# A nanobody against a Burkholderiaceae cupin

## The starting interface

The starting design is a 123-residue nanobody (VHH) modelled against a cupin from Burkholderiaceae. The target sequence may represent one domain of the protein.

Target: MHENEDGNETVDVNTYTSGDKAFQTGVFKSGPVREEIRSAPGYPYTELLVFLSGGAKFTSSDGNVVDAGPGDAVTLPKGWTGVFESSGYTKLYAVYDPEAPLHIGQ

Starting nanobody: QVQLVESGGGLVQAGGSLRLSCAASGATDGVYVMTWFRQAPGKEREFVAAVRSLEGGKTYLPSVKGRFTISRDNAKNTVYLQMSSLKPEDTAVYYCGGSVFYYGAKSEDIDYWGQGTQVTVSS

Here is the predicted structure of the unmutated complex.
């Protein structure tokens, strides 16, 4: 045995990647996390996520709070700022960032 | 088109510390996950740590958790591995890796590899 790169607190299974790699879908599992996402640059990409288990609390910089659990969908636009916190989750994700990797292979 | 150059390796006594650096250049905007792997002689390349741009962003090999810290300086396009409480079994060539996957950090997800930097821990 050897514990592989994904064996601890996170697991990722990519389910689709577009030819230019700007659009990707997959399933990501995480343990407990708290992340403060500040401007410059904010959230790194636009992400639609659906919780399959667990959930998270999203507190945007303007004070808006979303508390999402299994079956709930959240869209975080690129540049979003706020606090993400969770005691653990598994999510289905669809992520899009046409600005990076812009023009890969071109 | 992304080039990764590791530095900071060397010889250190057990219990000591080292900081590895990985300088990235080129079209780095699309590299969302930065990783460190290591390879001891006669062994397969082993995951050490990853830092993602996003929540749940740092992952560590269990045997280094609490001793190693990965960090990212986006202004310098540089990823660091701060290594403390080093043990002889940490002796290896350490490789920096970069992934264009938003979440993938497995060795097969790595699109760009550096050439490696040697870390030798003596007893």
């Amino acid at each position: 045995m050897h514990e592989n790169e994904d064996g601890n607190e996170t697991v990722d299974v990519n389910t689709y990647t577009s030819g230019d790699k700007a659009f990707q879908t997959g399933v990501f599992k995480s343990g407990p996390v708290r992340e403060e996402i500040r401007s410059a640059p904010g959230y790194p990409y636009t992400e639609l996520l659906v919780f399959l288990s667990g959930g998270a609390k999203f507190t945007s910089s303007d004070g808006n709070v979303v508390d999402a659990g299994p079956g709930d969908a959240v869209t975080l636009p690129k540049g979003w700022t706020g606090v993400f916190e969770s005691s653990g989750y598994t999510k289905l994700y669809a992520v899009y960032d046409p600005e990076a990797p812009l023009h890969i292979g071109q | 088109q992304v080039q990764l150059v590791e530095s900071g390796g060397g010889l250190v006594q057990a219990g000591g510390s080292l900081r590895l650096s990985c300088a990235a250049s080129g079209a780095t905007d699309g590299v969302y996950v930065m990783t460190w792997f290591r390879q001891a002689p006669g062994k397969e390349r082993e995951f050490v740590a990853a830092v993602r741009s996003l929540e749940g962003g740092k992952t560590y090999l269990p045997s280094v958790k609490g001793r190693f810290t990965i960090s990212r300086d986006n202004a310098k396009n540089t990823v660091y591995l701060q290594m403390s409480s080093l043990k002889p079994e940490d002796t290896a060539v350490y490789y920096c890796g970069g992934s264009v996957f938003y979440y993938g950090a497995k060795s097969e997800d790595i699109d760009y590899w550096g050439q490696g930097t040697q870390v030798t821990v003596s007893s």

Residues are numbered sequentially along each chain, without an antibody numbering scheme. All structures and binding effects here come from calculation, and none is measured.

The nanobody sets its CDR3 against several of the target's strands. Binder Tyr102 lies against target Ala22, Gln24, Tyr45, Val95 and Asp97. Its side chain hydrogen-bonds to the backbone of Ala22 and Asp97, and its own backbone bonds to Gln24. Binder Tyr103 sits among target Asp12, Phe28, Glu47, Lys91 and Tyr93, with hydrogen bonds to Glu47 and Lys91. Nearby, binder Asp111 forms a salt bridge with target Lys21.

In CDR1, binder Tyr32 meets target Tyr45 and Asp97. CDR2 reaches target Phe28 and the loop holding Tyr43 and Pro44, while the framework touches the target's N-terminal stretch. Each trial modifies the incumbent, the best design so far, and is compared with it.

## CDR3 and CDR2

Trial 1 makes the change Val100→Pro in the binder's CDR3 and is predicted to be very harmful. The valine rests against target Lys21 and makes a backbone hydrogen bond to target Gln24. With proline, the model cannot place the nanobody reliably. Proline has no amide hydrogen and restricts the main chain, so it may be incompatible with that bond or with the shape of the loop. The starting design remains the incumbent.

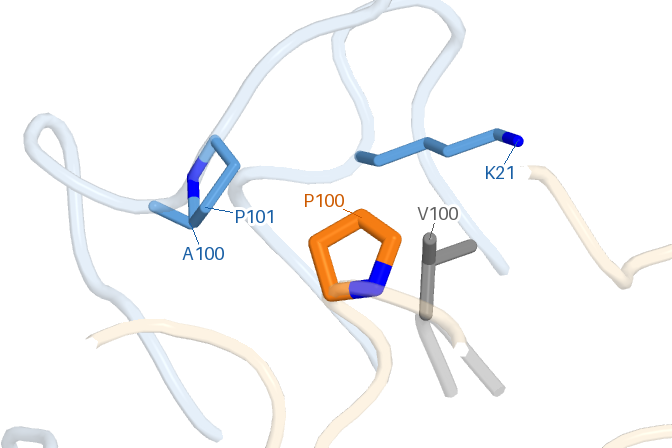
Val100→Pro near target Lys21, Ala100 and Pro101, with the old side chain in gray, the new one in orange and target residues in blue. These views use one predicted model apiece and draw its polar contacts as dashes; a bond that most other predictions lack is treated as absent in the text.

Trial 2, Gly56→Asp in CDR2, is disfavored by the calculation. The glycine only grazes target Val33, whereas the aspartate ends up near target Glu3, and the two negative charges probably repel. The nanobody also shifts. Binder Arg52 gains a hydrogen bond to target Tyr45, but binder Ser53 leaves target Pro44 and binder Lys106 loses its bond to the backbone of target Asp12. The change is dropped.

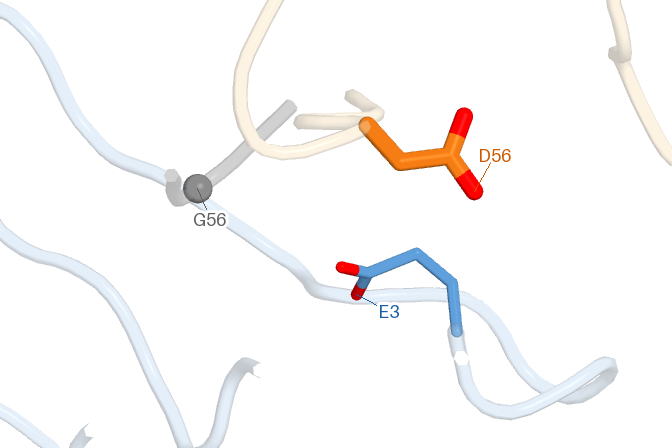
Gly56→Asp near target Glu3, with the old binder superimposed on the new pose.

Trial 3 pairs Leu54→Phe in CDR2 with Tyr102→Phe in CDR3, and the result is computed to be unfavorable. Phe54 covers the same target residues as the leucine, Tyr43 and Pro44. Phe102 keeps the tyrosine's ring contacts and adds target Ala100, but without a hydroxyl it cannot bond to the backbone of target Ala22 and Asp97. That loss is a plausible cause, although the two changes cannot be separated. Neither is kept.

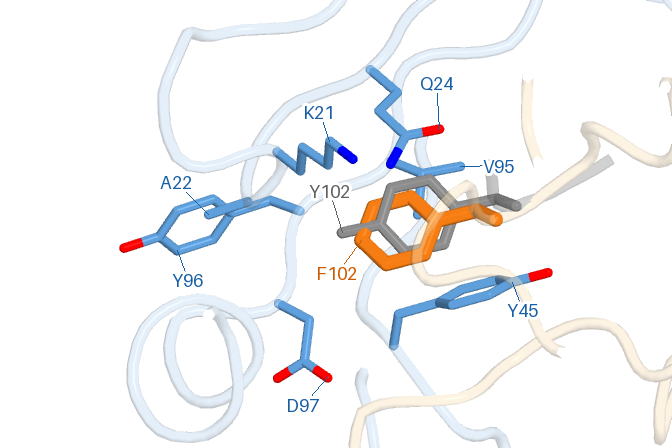
Tyr102→Phe among target Ala22, Gln24, Tyr45, Val95 and Asp97.

In trial 4, Ser53→Asp in CDR2 is predicted to be harmful. The serine lies against target Pro44, while the aspartate hardly reaches it, and binder Arg52 comes away from target Phe28. A carboxylate is costly to remove from water and gains little from a proline ring, which may explain the result. Ser53 stays.

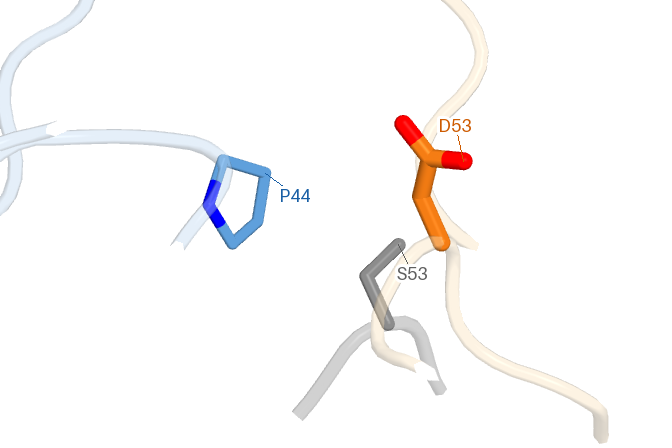
Ser53→Asp beside target Pro44.

Trial 5 tries Val100→Ala in CDR3, and the calculation favors it. Alanine keeps the backbone hydrogen bond to target Gln24 and gives up the valine's contact with target Lys21. The contacts alone do not explain the gain. Read with trial 1, the result suggests that this position matters for its main chain, which may settle more easily with a small, unbranched side chain. This variant becomes the incumbent.

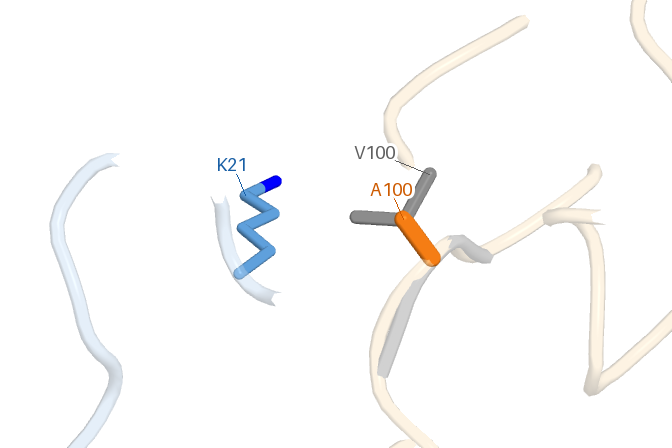
Val100→Ala beside target Lys21.

## CDR1 and the aromatic stretch of CDR3

Trial 6, Gly30→Ala in CDR1, is computed to be unfavorable. The glycine makes only glancing contact with target Pro101. The added methyl group reaches target Ala100, but binder Ser53 loses its contact with target Pro44. CDR1 may need glycine's backbone freedom here, though the contacts do not establish that. Gly30 is retained.

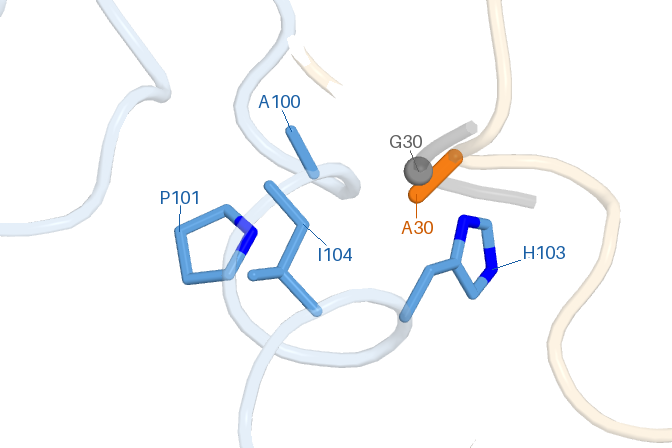
Gly30→Ala near target Ala100, Pro101, His103 and Ile104.

Trial 7 combines two CDR3 changes, Tyr102→His and Asp111→Glu, and is strongly disfavored by the calculation. No dependable pose emerges, so there are no new contacts to inspect. Histidine is shorter and more polar than tyrosine, and may neither fill the site by target Tyr45 and Val95 nor reach the target backbone. Glutamate keeps the charge that pairs with target Lys21 but moves it farther out. Either change could contribute, and both are discarded.

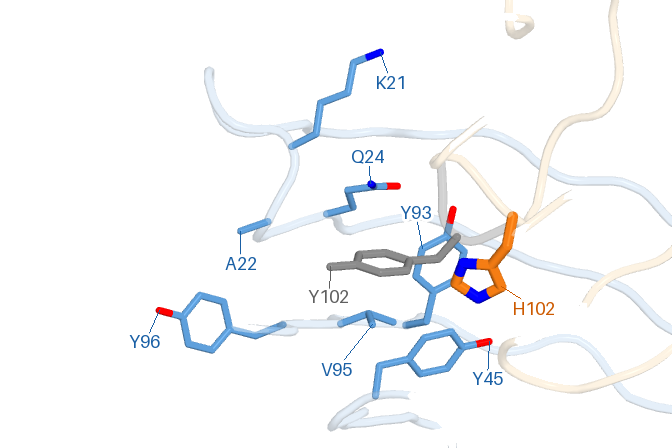
Tyr102→His near target Ala22, Gln24, Tyr45 and Val95, with the variant superimposed on the earlier design's pose.

In trial 8, Phe101→Gln in CDR3 is predicted to be harmless, leaving the design about level with the incumbent. In the incumbent, the phenylalanine touches target Asn14 and Thr17. The glutamine touches Asn14 and Gln24 instead. These neighbors are all polar, so an aromatic ring probably has no special advantage here. With no clear gain, the incumbent stands.

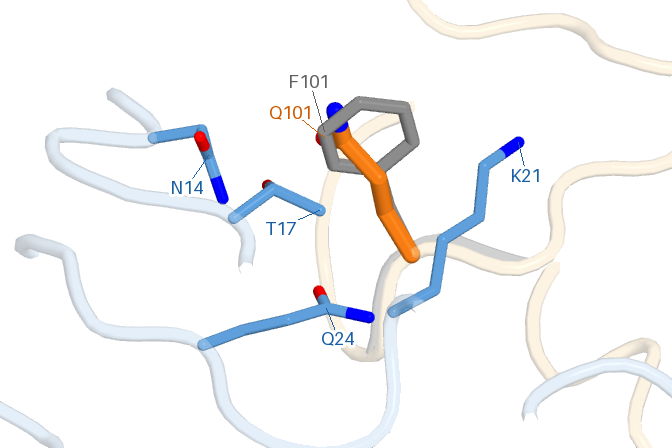
Phe101→Gln among target Asn14, Thr17, Lys21 and Gln24.

Trial 9 joins Gly30→Ser in CDR1 to Tyr102→Arg in CDR3, a combination predicted to be very harmful. Ser30 gains a hydrogen bond to target Asp97 and touches target Ala100. Arg102, however, only brushes target Gln24 and makes none of the tyrosine's hydrogen bonds. The pose moves, and binder Tyr103 loses target Phe28. A flexible, charged side chain seems a poor substitute for the ring, though the serine may share the cost. Neither change goes forward.

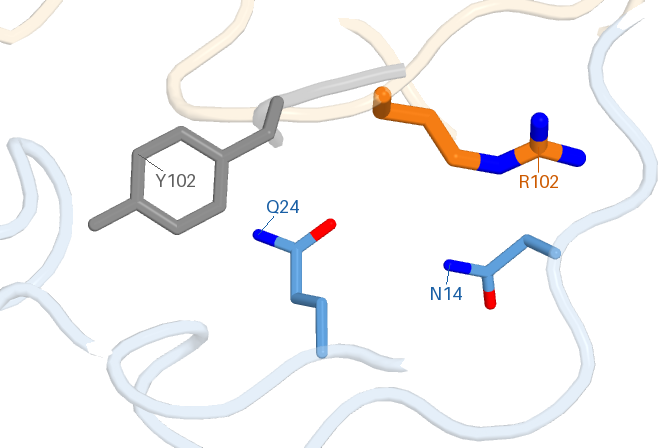
Tyr102→Arg near target Asn14 and Gln24, with the old binder superimposed on the new pose.

Trial 10 tests Tyr102→Asp alone and is computed to be highly unfavorable. The model finds no convincing placement for the nanobody. Aspartate has no ring to set against target Tyr45 and Val95, and in the old pose it would bring a negative charge toward target Asp97. This single change supports the inference that Tyr102 anchors the interface. The tyrosine stays.

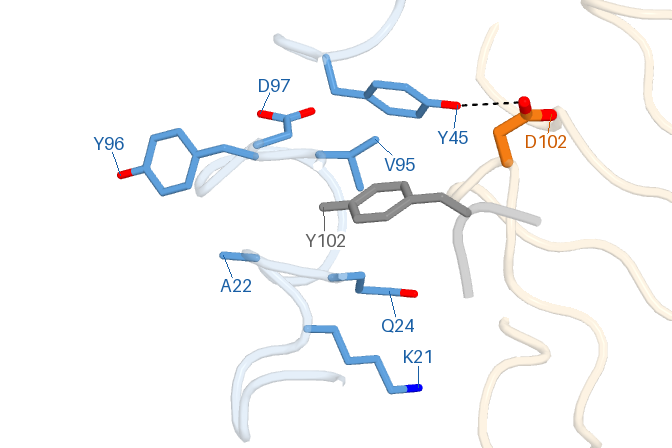
Tyr102→Asp among target Ala22, Gln24, Tyr45, Val95 and Asp97.

## The CDR2 loop and the flanking tyrosines

Trial 11 brings together Gly56→Ser in CDR2 and Phe101→Gln in CDR3, and is predicted to be helpful. The glycine only skims target Thr10, Phe28, Ser30 and Val33. Serine settles against Val33 and hydrogen-bonds to target Glu35 through both its backbone and its hydroxyl. Gln101 again trades target Thr17 for Gln24.

Because the glutamine alone was neutral in trial 8, the gain most likely comes from the serine. A small, uncharged hydrogen-bond donor appears to suit this acidic neighborhood, where the aspartate of trial 2 fared poorly. Both changes enter the incumbent.

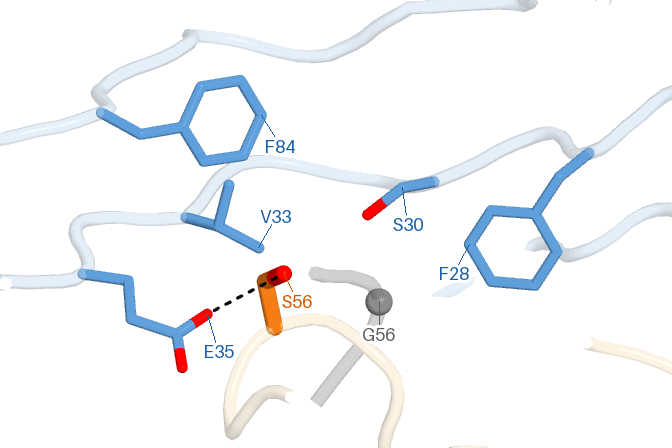
Gly56→Ser among target Phe28, Ser30, Val33, Glu35 and Phe84.

Trial 12, Leu54→Met in CDR2 with Tyr103→Trp in CDR3, is disfavored by the calculation. Methionine keeps target Tyr43 and Pro44 and exchanges Glu35 for Ile37. Tryptophan still touches target Phe28, reaches Asp12 and hydrogen-bonds to Thr10, but it loses Tyr93 and the tyrosine's bonds to Glu47 and Lys91.

The pose shifts, and binder Tyr102 loses its bond to the backbone of target Ala22. The larger ring, with no hydroxyl for the charged pair, is a likely cause, but the methionine's share is unknown. Both changes are set aside.

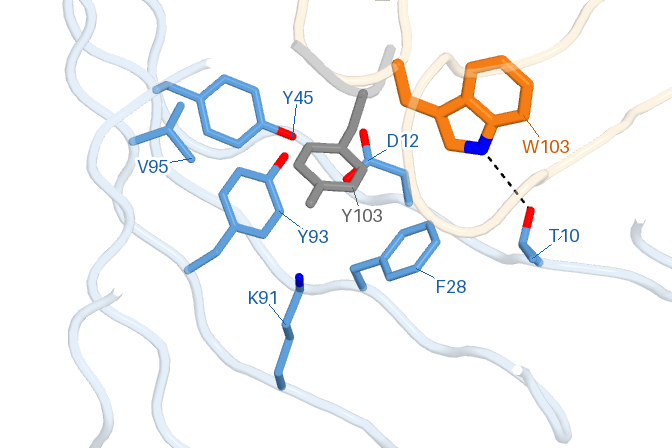
Tyr103→Trp among target Thr10, Asp12, Phe28, Lys91 and Tyr93.

In trial 13, Tyr32→Phe in CDR1 is computed to be unfavorable. The ring still lies against target Tyr45 and Ala100, but the contact and hydrogen bond with target Asp97 disappear. Since only the hydroxyl is removed, that bond probably contributes to the predicted binding. Tyr32 is kept.

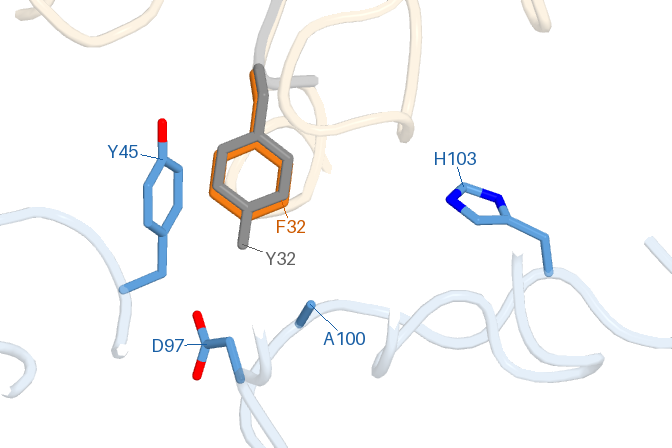
Tyr32→Phe near target Tyr45, Asp97, Ala100 and His103.

Trial 14 makes the change Ser53→Pro in CDR2 and is favored by the calculation. Both residues rest against target Pro44, so no new partner accounts for the gain. Proline may offer a better nonpolar match to that ring, or hold CDR2 in a suitable shape. Either reading is consistent with the poor result for aspartate in trial 4. Pro53 joins the incumbent.

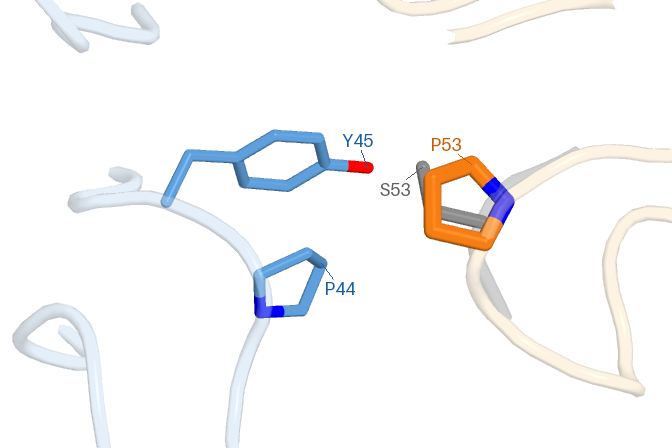
Ser53→Pro beside target Pro44 and Tyr45.

## Beside target Glu35 and Asp12

Trial 15 combines Ser56→His in CDR2 with Gly104→His in CDR3 and is predicted to be very harmful. His56 keeps the contact with target Val33 but loses the serine's hydrogen bonds to Glu35. Where the glycine scarcely meets target Asp12, His104 hydrogen-bonds to it and touches Asn14. Meanwhile, binder Gln101 moves from target Asn14 and Gln24 to Thr17, and binder Ala105 loses its backbone bond to Asp12. Both sites may be too tight for a ring, but the cost cannot be assigned to one. The incumbent is unchanged.

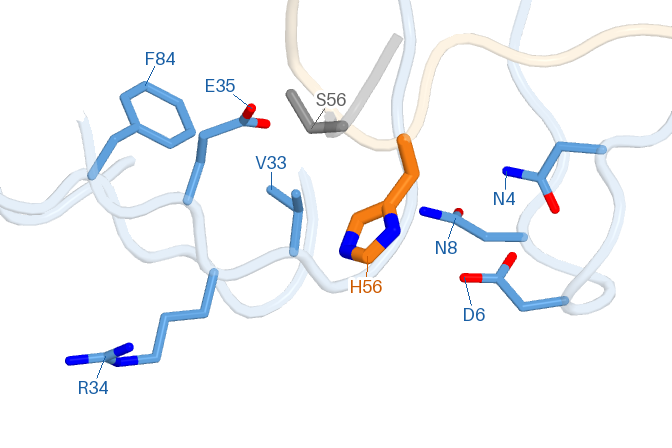
Ser56→His near target Val33, Arg34, Glu35 and Phe84.

Trial 16, Gly104→Asn in CDR3, is disfavored by the calculation. The asparagine adds a backbone hydrogen bond to target Asp12 and a contact with Asn14. Binder Gln101 gains bonds to target Asn14 and Thr17 but leaves Gln24. These mostly added contacts do not explain the decline. As in trial 15, a side chain at position 104 rearranges its neighbors, so the loop may need glycine's small size or flexibility. Gly104 stays.

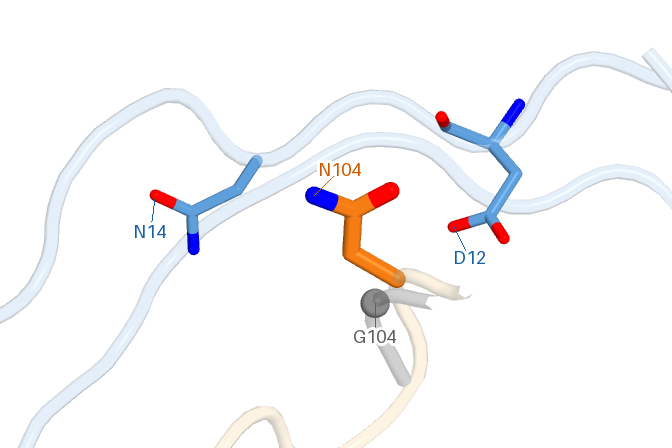
Gly104→Asn beside target Asp12 and Asn14.

## The resulting complex

The best design overall is the one from trial 14, carrying Ser53→Pro, Gly56→Ser, Val100→Ala and Phe101→Gln. The calculation strongly favors it over the start and models its interface with confidence.

Final nanobody: QVQLVESGGGLVQAGGSLRLSCAASGATDGVYVMTWFRQAPGKEREFVAAVRPLESGKTYLPSVKGRFTISRDNAKNTVYLQMSSLKPEDTAVYYCGGSAQYYGAKSEDIDYWGQGTQVTVSS

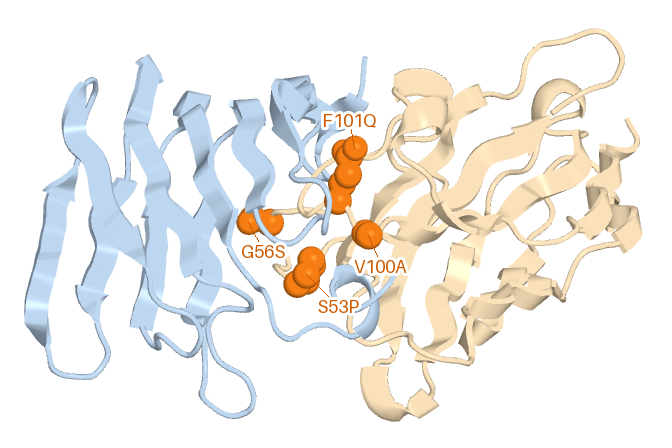
The final complex, with the target in pale blue, the binder in pale orange and the side chains that differ from the start as orange spheres.

## What this target wants from a binder

The predictions favor an interface built on the binder's tyrosines, with ring and hydroxyl both engaged. Tyr102 sits by target Tyr45 and Val95 and bonds to the backbone of Ala22 and Asp97. Every variant that replaces it fares worse, although only aspartate is tested alone. Tyr32 appears to need its hydroxyl for target Asp97. Tyr103 links the target's Phe28 and Tyr93 patch to Glu47 and Lys91, though the evidence for keeping it comes from a paired change.

Around these anchors, the calculation prefers compact binder residues: proline at 53 against target Pro44, serine at 56 to bond with target Glu35, and alanine at 100, whose backbone bonds to target Gln24. Position 101 accepts either phenylalanine or glutamine. Leu54 and the salt bridge from Asp111 to target Lys21 persist in the final design, but neither is tested in isolation.

The predictions argue against aspartate at binder positions 53, 56 and 102, proline at 100, and the side chains tried in place of Gly30 and Gly104. At those glycines, extra contacts with the target come with weaker predicted binding, so the favored design leaves them without side chains.